The target is a ParB/Sulfiredoxin domain-containing protein from Wellingtonvirus, and the sequence used here may be just one domain of it. The binder is a nanobody, a small single-domain antibody fragment, of 125 residues. Structures and binding verdicts alike are computed, the verdicts from a predicted score of the interface, and nothing here is measured in the lab.

Target sequence: MSQSELAAYAESYRSDNNDGSEFFFPAHEGHWEERVLHPSDFSDLWSTSAEAREYLEAEIRMRVKDELPHADFVDMLRHGVKCAVIATCINGRYRLWDGHHRVATAIIRNEPITAVVGYRCLSQVI

Starting nanobody, the first template: QVQLVESGGGSVQAGGSLRLSCAASGRTDDIAAMAWFRQAPGKERENVAVIYVDFNLTYYAESVKGRFTISRDNAKNTVYLQMNSLKPEDTAVYYCAAYDRSGLRGFSPEDVDYWGQGTQVTVSS

Predicted complex (target, then binder):
């Protein structure tokens, strides 16, 4: 995908999990690339398989309580992650714009995951 | 193409215990969760307990919490229901159930993909 295609794709997810930090910048202000990332790249979110499991189990419990579909979480843990996640990177640290369930799954399975990764292009504005 | 076979039902005095077993066979790779349901005469079939295959998650009906324990033997595709402190209101036909990955959203009977034939549990006072 081109830069403009990747940026447009990422922009559609910028608000979903926005924590107000510098990791959440307008996508056109970044350089985007497709990468393979590893469980250790996301240790800020979950540093162990047990922590990632606890996250997924909590998500399933909420879906069950509200009678919402959750078969995709179960299928993904059994068969692996198929779709790229969206993240930004600053000084070697990653934040997800999208794909928390997929990253948790990759950590549990101890396997790499594909990602669309944004790097901030510094603005020279006052 | 999944078969479920229950065993372990029977009669017991109030306060007693029973252990139900359910063995799954056939195309079991797509089973996401297994469950026990029960149906008393004149009542609708109700969920008793659920266990997930790939997660450490279990669920219990409020009426059985603390008394019943669902468990699974990972090697044998077998699920168990240990029923302790049985009461006359636990009298029912108990059904093993399985959910494939496509139907998993809630624990109502309509979401179940495969049913066993049932086993009678009778608790006398």
């Amino acid at each position: 995908m081109s830069q403009s295609e990747l940026a447009a794709y990422a922009e559609s997810y910028r608000s979903d999990n926005n924590d107000g930090s510098e990791f959440f910048f307008p996508a056109h202000e970044g350089h985007w690339e497709e990468r393979v990332l590893h469980p250790s790249d996301f240790s800020d979110l979950w540093s162990t398989s047990a922590e990632a499991r606890e996250y997924l189990e909590a998500e399933i419990r909420m879906r069950v309580k509200d009678e919402l579909p959750h078969a995709d979480f179960v299928d993904m843990l059994r068969h692996g992650v198929k779709c790229a996640v969206i993240a930004t990177c600053i000084n070697g640290r990653y934040r997800l714009w999208d794909g928390h369930h997929r990253v948790a799954t990759a950590i549990i399975r101890n396997e790499p995951i594909t990602a669309v990764v944004g790097y901030r292009c510094l603005s020279q504005v006052i | 193409q999944v078969q479920l076979v229950e065993s372990g039902g029977g009669s017991v005095q109030a306060g007693g215990s029973l252990r139900l077993s359910c063995a799954a066979s056939g195309r079991t790779d797509d089973i996401a969760a297994m469950a026990w349901f029960r149906q008393a005469p004149g009542k609708e079939r109700e969920n008793v307990a659920v266990i997930y295959v790939d997660f450490n998650l279990t669920y219990y009906a409020e009426s059985v919490k603390g008394r019943f324990t669902i468990s699974r033997d990972n090697a044998k595709n077998t699920v168990y229901l240990q029923m302790n402190s049985l009461k006359p209101e636990d009298t029912a036909v108990y059904y093993c159930a399985a959910y494939d990955r496509s139907g998993l959203r809630g624990f109502s009977p309509e979401d179940v993909d495969y049913w066993g034939q049932g086993t009678q549990v009778t608790v006398s006072s």

Numbers count straight along each chain, not by an antibody numbering scheme.

The site on the target is built mostly from helices. Leu56, Ile60, Val64, Val74 and Leu77 give it a greasy surface, and charged residues surround them: Arg53, Glu57, Arg61, Asp75 and Arg78. A loop carrying Pro69 and His70 adds an edge that can form hydrogen bonds. The nanobody meets this surface with all three of its variable loops, CDR1, CDR2 and CDR3.

Each variant below is built on the template, meaning the best design so far.

## Variant 1: D30P

This change is in CDR1, where the binder's Asp30 makes only marginal contact with the target's His79. With D30P, the binder is predicted to bind the target less tightly, by a plain margin. The model gives no reliable placement for Pro30, so the contacts can't explain the drop. Proline does stiffen a backbone, and that may disturb the loop. The template stays as it was.

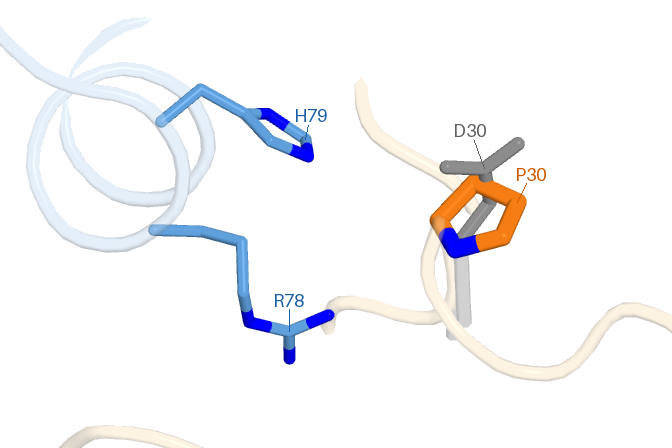
Close-up of D30P, with the old side chain in gray, the new one in orange, and the target's Arg78 and His79 in blue. The close-ups each come from a single predicted structure, whose polar contacts are dashed; only those that persist from model to model count as bonds in the text.

## Variant 2: Y52W

Tyr52 sits in CDR2. It packs against the target's Ile60, His70 and Val74, and also hydrogen-bonds to His70. Computed scoring of Y52W against the target places it far below the template. Trp52 can't be positioned with confidence, so its contacts are unknown. Tryptophan is bulkier than tyrosine, and it may not fit the same space. The template is kept.

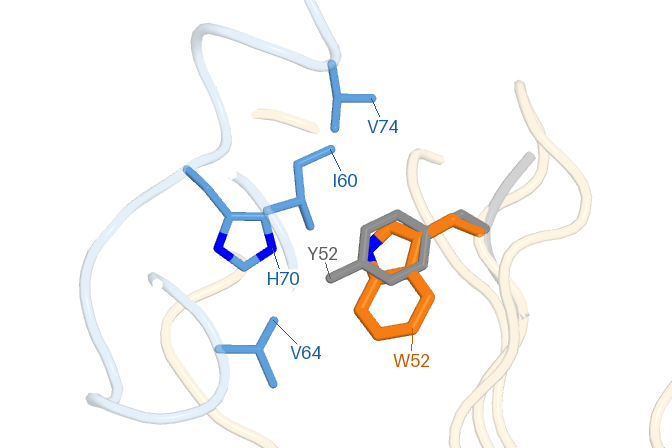
Close-up of Y52W, laid onto the earlier design's pose, with the target's Ile60, Val64, His70 and Val74.

## Variant 3: F107M

In CDR3, the binder's Phe107 lays its aromatic ring against the target's Val64. If F107M goes ahead, the template is predicted to remain much the better binder of the target. Met107 has no dependable modelled position. Methionine is still greasy, so the likely loss is the broad, rigid face of the ring. Phe107 stays in the template.

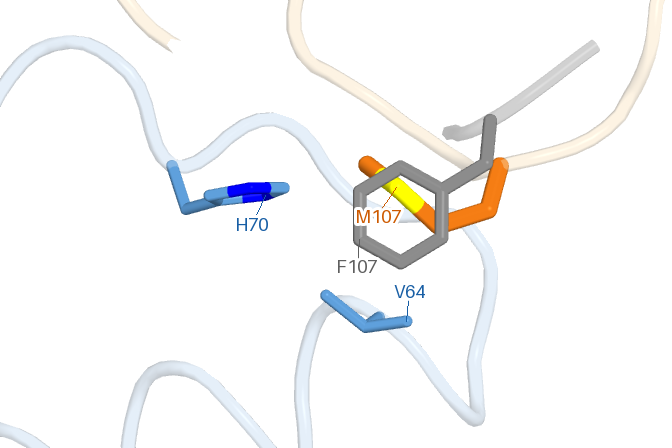
Close-up of F107M, with the target's Val64 and His70.

## Variant 4: D29E

Back in CDR1, Asp29 hydrogen-bonds to the target's Arg78 through its backbone, not its side chain. The predicted binding call for D29E against the target is essentially no change. Glu29 keeps the same backbone bond. That fits a position where the backbone does the work and one acidic side chain can stand in for another. With nothing gained, the template keeps Asp29.

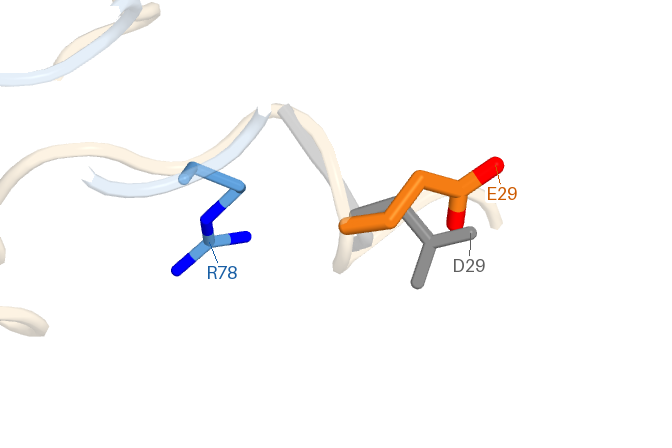
Close-up of D29E, with the target's Arg78.

## Variant 5: R101L

Arg101, in CDR3, packs against the target's Asp75. The R101L variant is predicted to associate with the target more readily than the template does, a plain improvement. Leu101 still packs against Asp75 and now reaches Val74 too. A greasy side chain probably suits Val74 better than a charged one. R101L is carried forward, so the template now has Leu101.

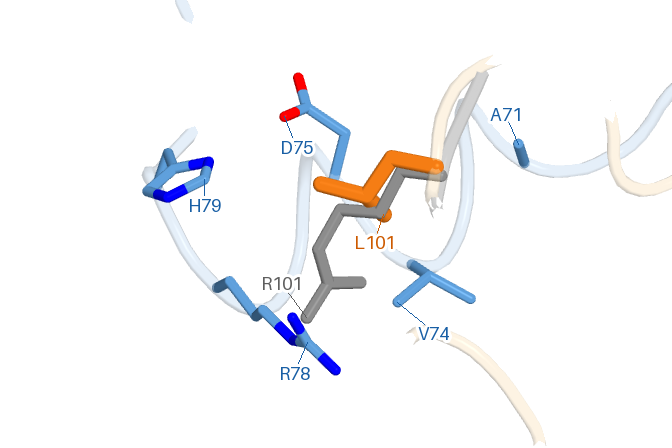
Close-up of R101L, with the target's Ala71, Val74, Asp75, Arg78 and His79.

## Variant 6: L101D

The same position changes again, this time from the new Leu101, which packs against the target's Val74 and Asp75. With L101D, the binder is predicted to bind the target far less tightly. The model doesn't settle on a trustworthy position for Asp101. Even so, an acidic side chain is a poor match for greasy Val74, and it would bring negative charge towards Asp75. Leu101 stays.

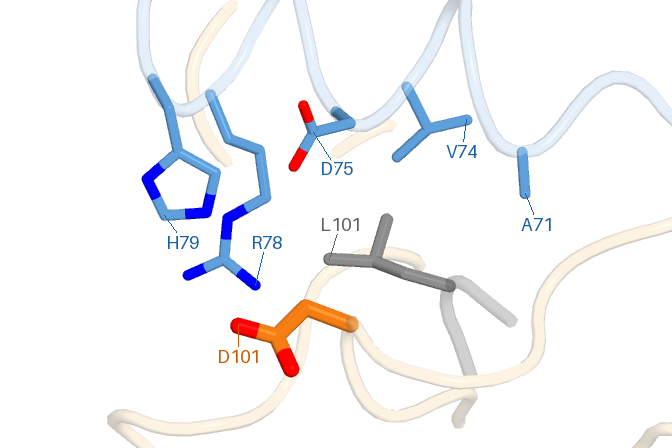
Close-up of L101D, with the target's Ala71, Val74, Asp75, Arg78 and His79.

## Variant 7: D113A

Asp113 lies near the end of CDR3 and has no lasting contact with the target. Computed scoring of D113A against the target places it above the template, by a plain margin. Ala113 doesn't make steady contact with the target either, so the interface offers no explanation. An indirect effect within the nanobody is possible, but nothing here shows one. D113A joins the template.

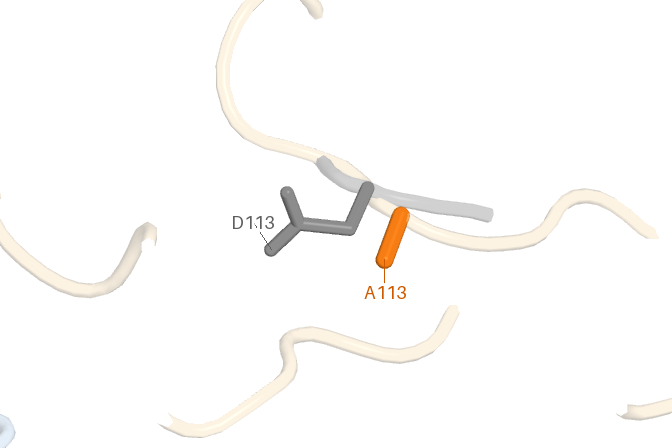
Close-up of D113A, where no target residue is close enough to be drawn.

## Variant 8: A32V

In CDR1, the binder's small Ala32 packs against the target's Val74. If A32V goes ahead, the template is expected to be roughly matched as a binder of the target. Val32 packs against the same Val74. The slightly larger side chain seems to be tolerated without reaching anything new. The template keeps Ala32.

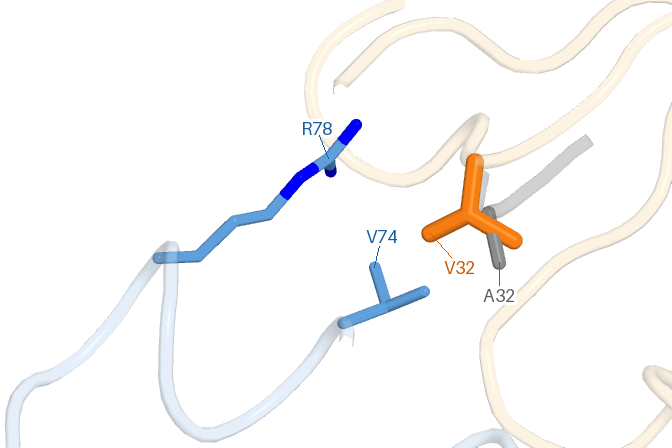
Close-up of A32V, with the target's Val74 and Arg78.

## Variant 9: L101Q

Position 101 comes up once more, with Leu101 still packed against the target's Val74 and Asp75. The predicted binding call for L101Q against the target is a large loss. Gln101 only grazes Ala71, Val74, Asp75 and Arg78. The binder's neighbouring Leu104 picks up packing on Val74, but that evidently doesn't make up for it. Glutamine is polar, which probably suits this greasy contact badly even without a charge. The template keeps Leu101.

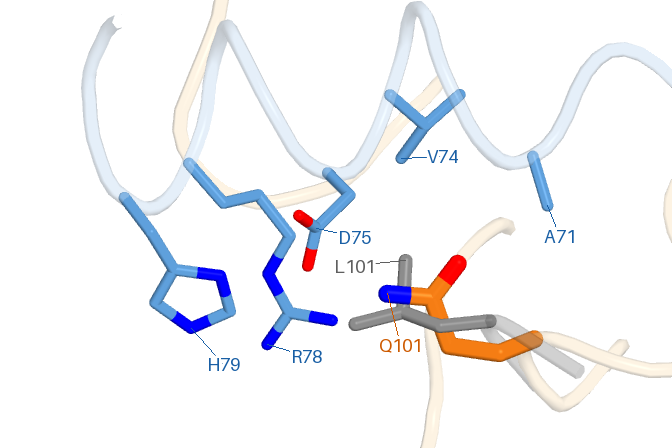
Close-up of L101Q, with the target's Ala71, Val74, Asp75, Arg78 and His79.

## Variant 10: D29W

Asp29 returns, with its backbone hydrogen bond to the target's Arg78, and this time the replacement is much larger. The D29W variant is predicted to associate with the target about as readily as the template. Trp29 keeps the backbone bond and adds no other contact. As with glutamate here, the side chain appears to matter little. Asp29 stays in the template.

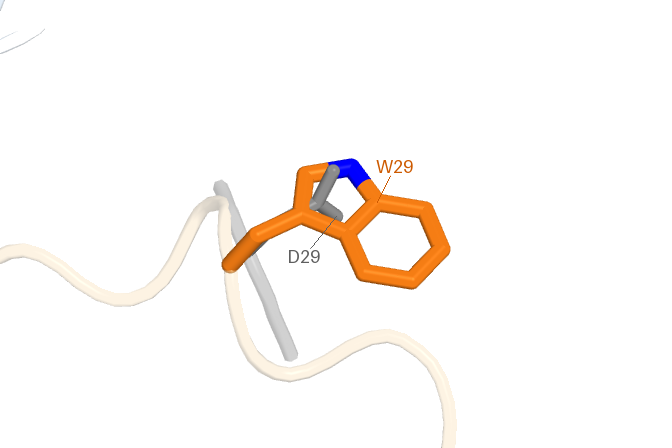
Close-up of D29W, where no target residue is close enough to be drawn.

## Variant 11: D54L

Asp54, in CDR2, is tied to the target in two ways: a backbone hydrogen bond to Arg53 and a salt bridge with Arg78. With D54L, the binder is predicted to bind the target more tightly, by a plain margin. Leu54 keeps the backbone bond, gives up the salt bridge, and packs against Leu77 and Arg78. Nearby, the binder's Ala32 and Leu101 both gain packing on Ala71, while Leu101 lets go of Val74. The likeliest reason is that greasy contact with Leu77 outweighs the lost charge pairing. D54L is carried forward.

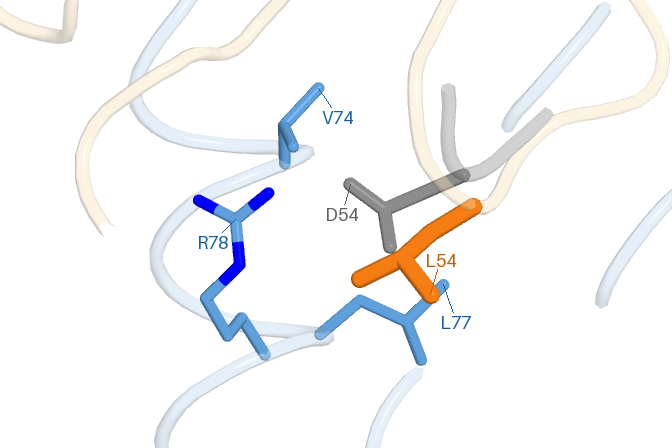
Close-up of D54L, with the target's Val74, Leu77 and Arg78.

## Variant 12: Y52F

This change removes little more than a hydroxyl group. In the current template, Tyr52 packs against the target's Ile60 and His70 and hydrogen-bonds to His70. Computed scoring of Y52F against the target places it far below the template. Phe52 still packs against Ile60 and His70, and adds Val74, but its hydrogen bond is gone.

Other contacts shift too. The binder's Leu101 and Leu104 gain packing on Val74. Against that, Leu104 loses its backbone-to-backbone bond with His70, Ala32 loses Ala71, and Arg105 loses Leu68. Phenylalanine has no hydroxyl to bond with, which is probably where the trouble starts. Tyr52 stays.

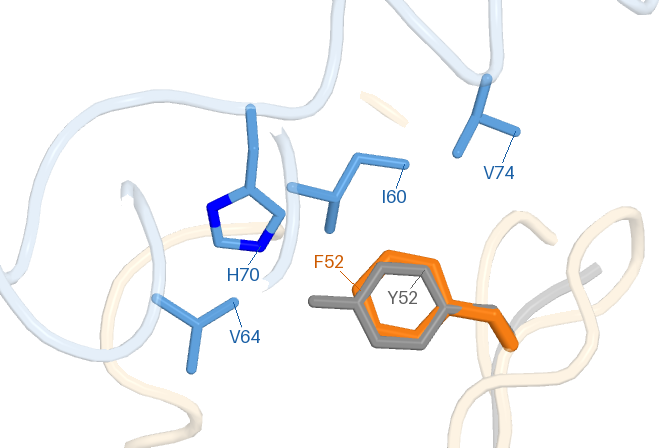
Close-up of Y52F, with the target's Ile60, Val64, His70 and Val74.

## Variant 13: A32V

The change from variant 8 is made again, now on a template where Ala32 packs against both Ala71 and Val74 of the target. If A32V goes ahead, the template is predicted to be about matched as a binder of the target. Val32 packs against the same two residues. The extra bulk again seems to find no new partner, and Ala32 is kept.

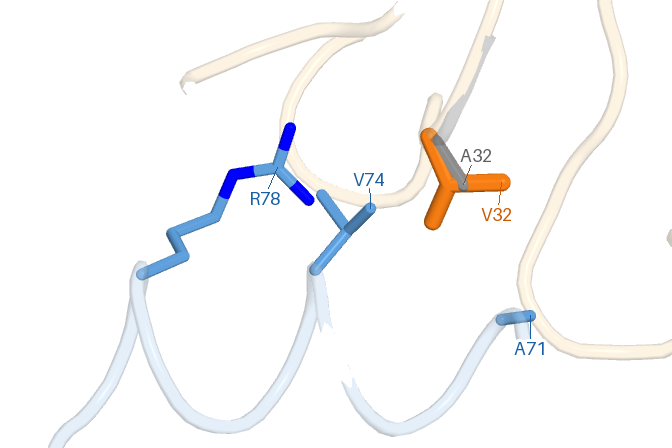
Close-up of A32V on the later template, with the target's Ala71, Val74 and Arg78.

## Variant 14: F55Y

Phe55, in CDR2, has the widest greasy contact in the interface. It packs against the target's Leu56, Glu57, Ile60, Phe73, Val74 and Leu77. The predicted binding call for F55Y against the target is a large loss. No reliable position emerges for Tyr55. Tyrosine keeps the ring and adds a hydroxyl, so the likely problem is a polar group among mostly greasy neighbours. Phe55 stays in the template.

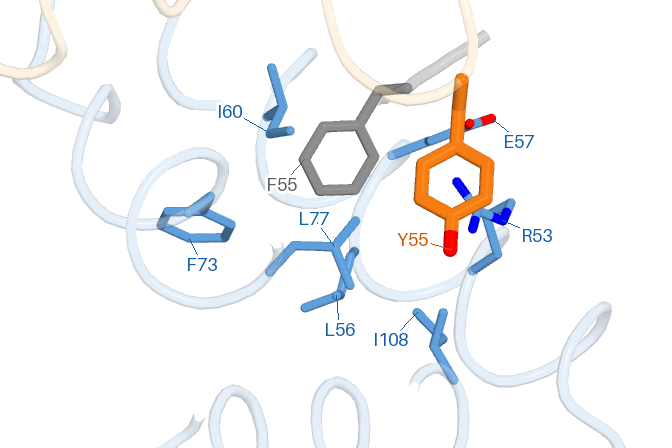
Close-up of F55Y, laid onto the earlier design's pose, with the target's Arg53, Leu56, Glu57, Ile60, Phe73, Leu77 and Ile108.

## Variant 15: L57Q

The binder's Leu57, also in CDR2, packs against the target's Glu57 and Ile60. The L57Q variant is predicted to associate with the target less readily than the template, by a plain margin. The side chain of Gln57 gains a hydrogen bond to the backbone of the target's Glu57 and still packs against that residue, but contact with Ile60 is lost. Greasy packing on Ile60 probably counts for more than the new bond. The template keeps Leu57.

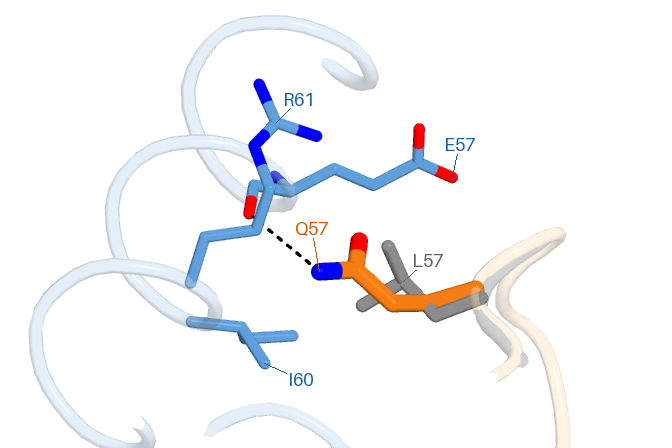
Close-up of L57Q, with the target's Glu57, Ile60 and Arg61.

## The final design

The best design overall is the starting nanobody with R101L + D113A + D54L. It is predicted to bind far better than the start, though its modelled interface earns only moderate confidence.

Final nanobody: QVQLVESGGGSVQAGGSLRLSCAASGRTDDIAAMAWFRQAPGKERENVAVIYVLFNLTYYAESVKGRFTISRDNAKNTVYLQMNSLKPEDTAVYYCAAYDLSGLRGFSPEDVAYWGQGTQVTVSS

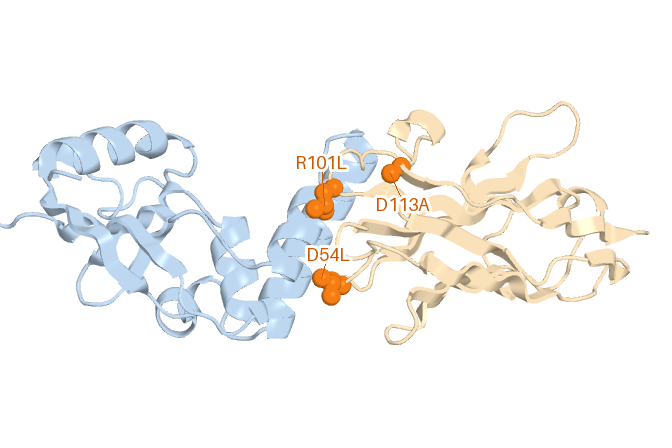
The whole final complex, with the target in pale blue, the binder in pale orange, and the side chains that differ from the start as orange spheres.

## What this target wants from a binder

The predictions favor a binder that covers the target's greasy helical surface and keeps a hydrogen bond at its His70 edge.

In CDR2, position 55 wants a plain phenylalanine, since adding only a hydroxyl is predicted to cost a great deal. Position 52 wants tyrosine: both the larger tryptophan and the hydroxyl-free phenylalanine fall far behind. Position 57 favors leucine, which reaches Ile60, over glutamine. At position 54, leucine is favored over aspartate, even at the price of a salt bridge with Arg78.

In CDR3, position 101 wants a greasy side chain. Leucine beats arginine there, while aspartate and glutamine both do far worse. Phenylalanine at 107 is favored over methionine, the only alternative tried.

CDR1 is more forgiving in places. Position 29 accepts glutamate or tryptophan, apparently because its backbone makes the contact, and position 32 takes alanine or valine equally well. Proline at 30 is best avoided, though the contacts don't show why. The gain from alanine at 113 is equally unexplained, so it is a weak basis for a general rule.

The main thing to avoid is putting polar or charged groups against the greasy patch. A new hydrogen bond or an existing salt bridge doesn't necessarily repay lost packing there. The bond between Tyr52 and His70 is the clearest sign that a well-placed polar contact still matters.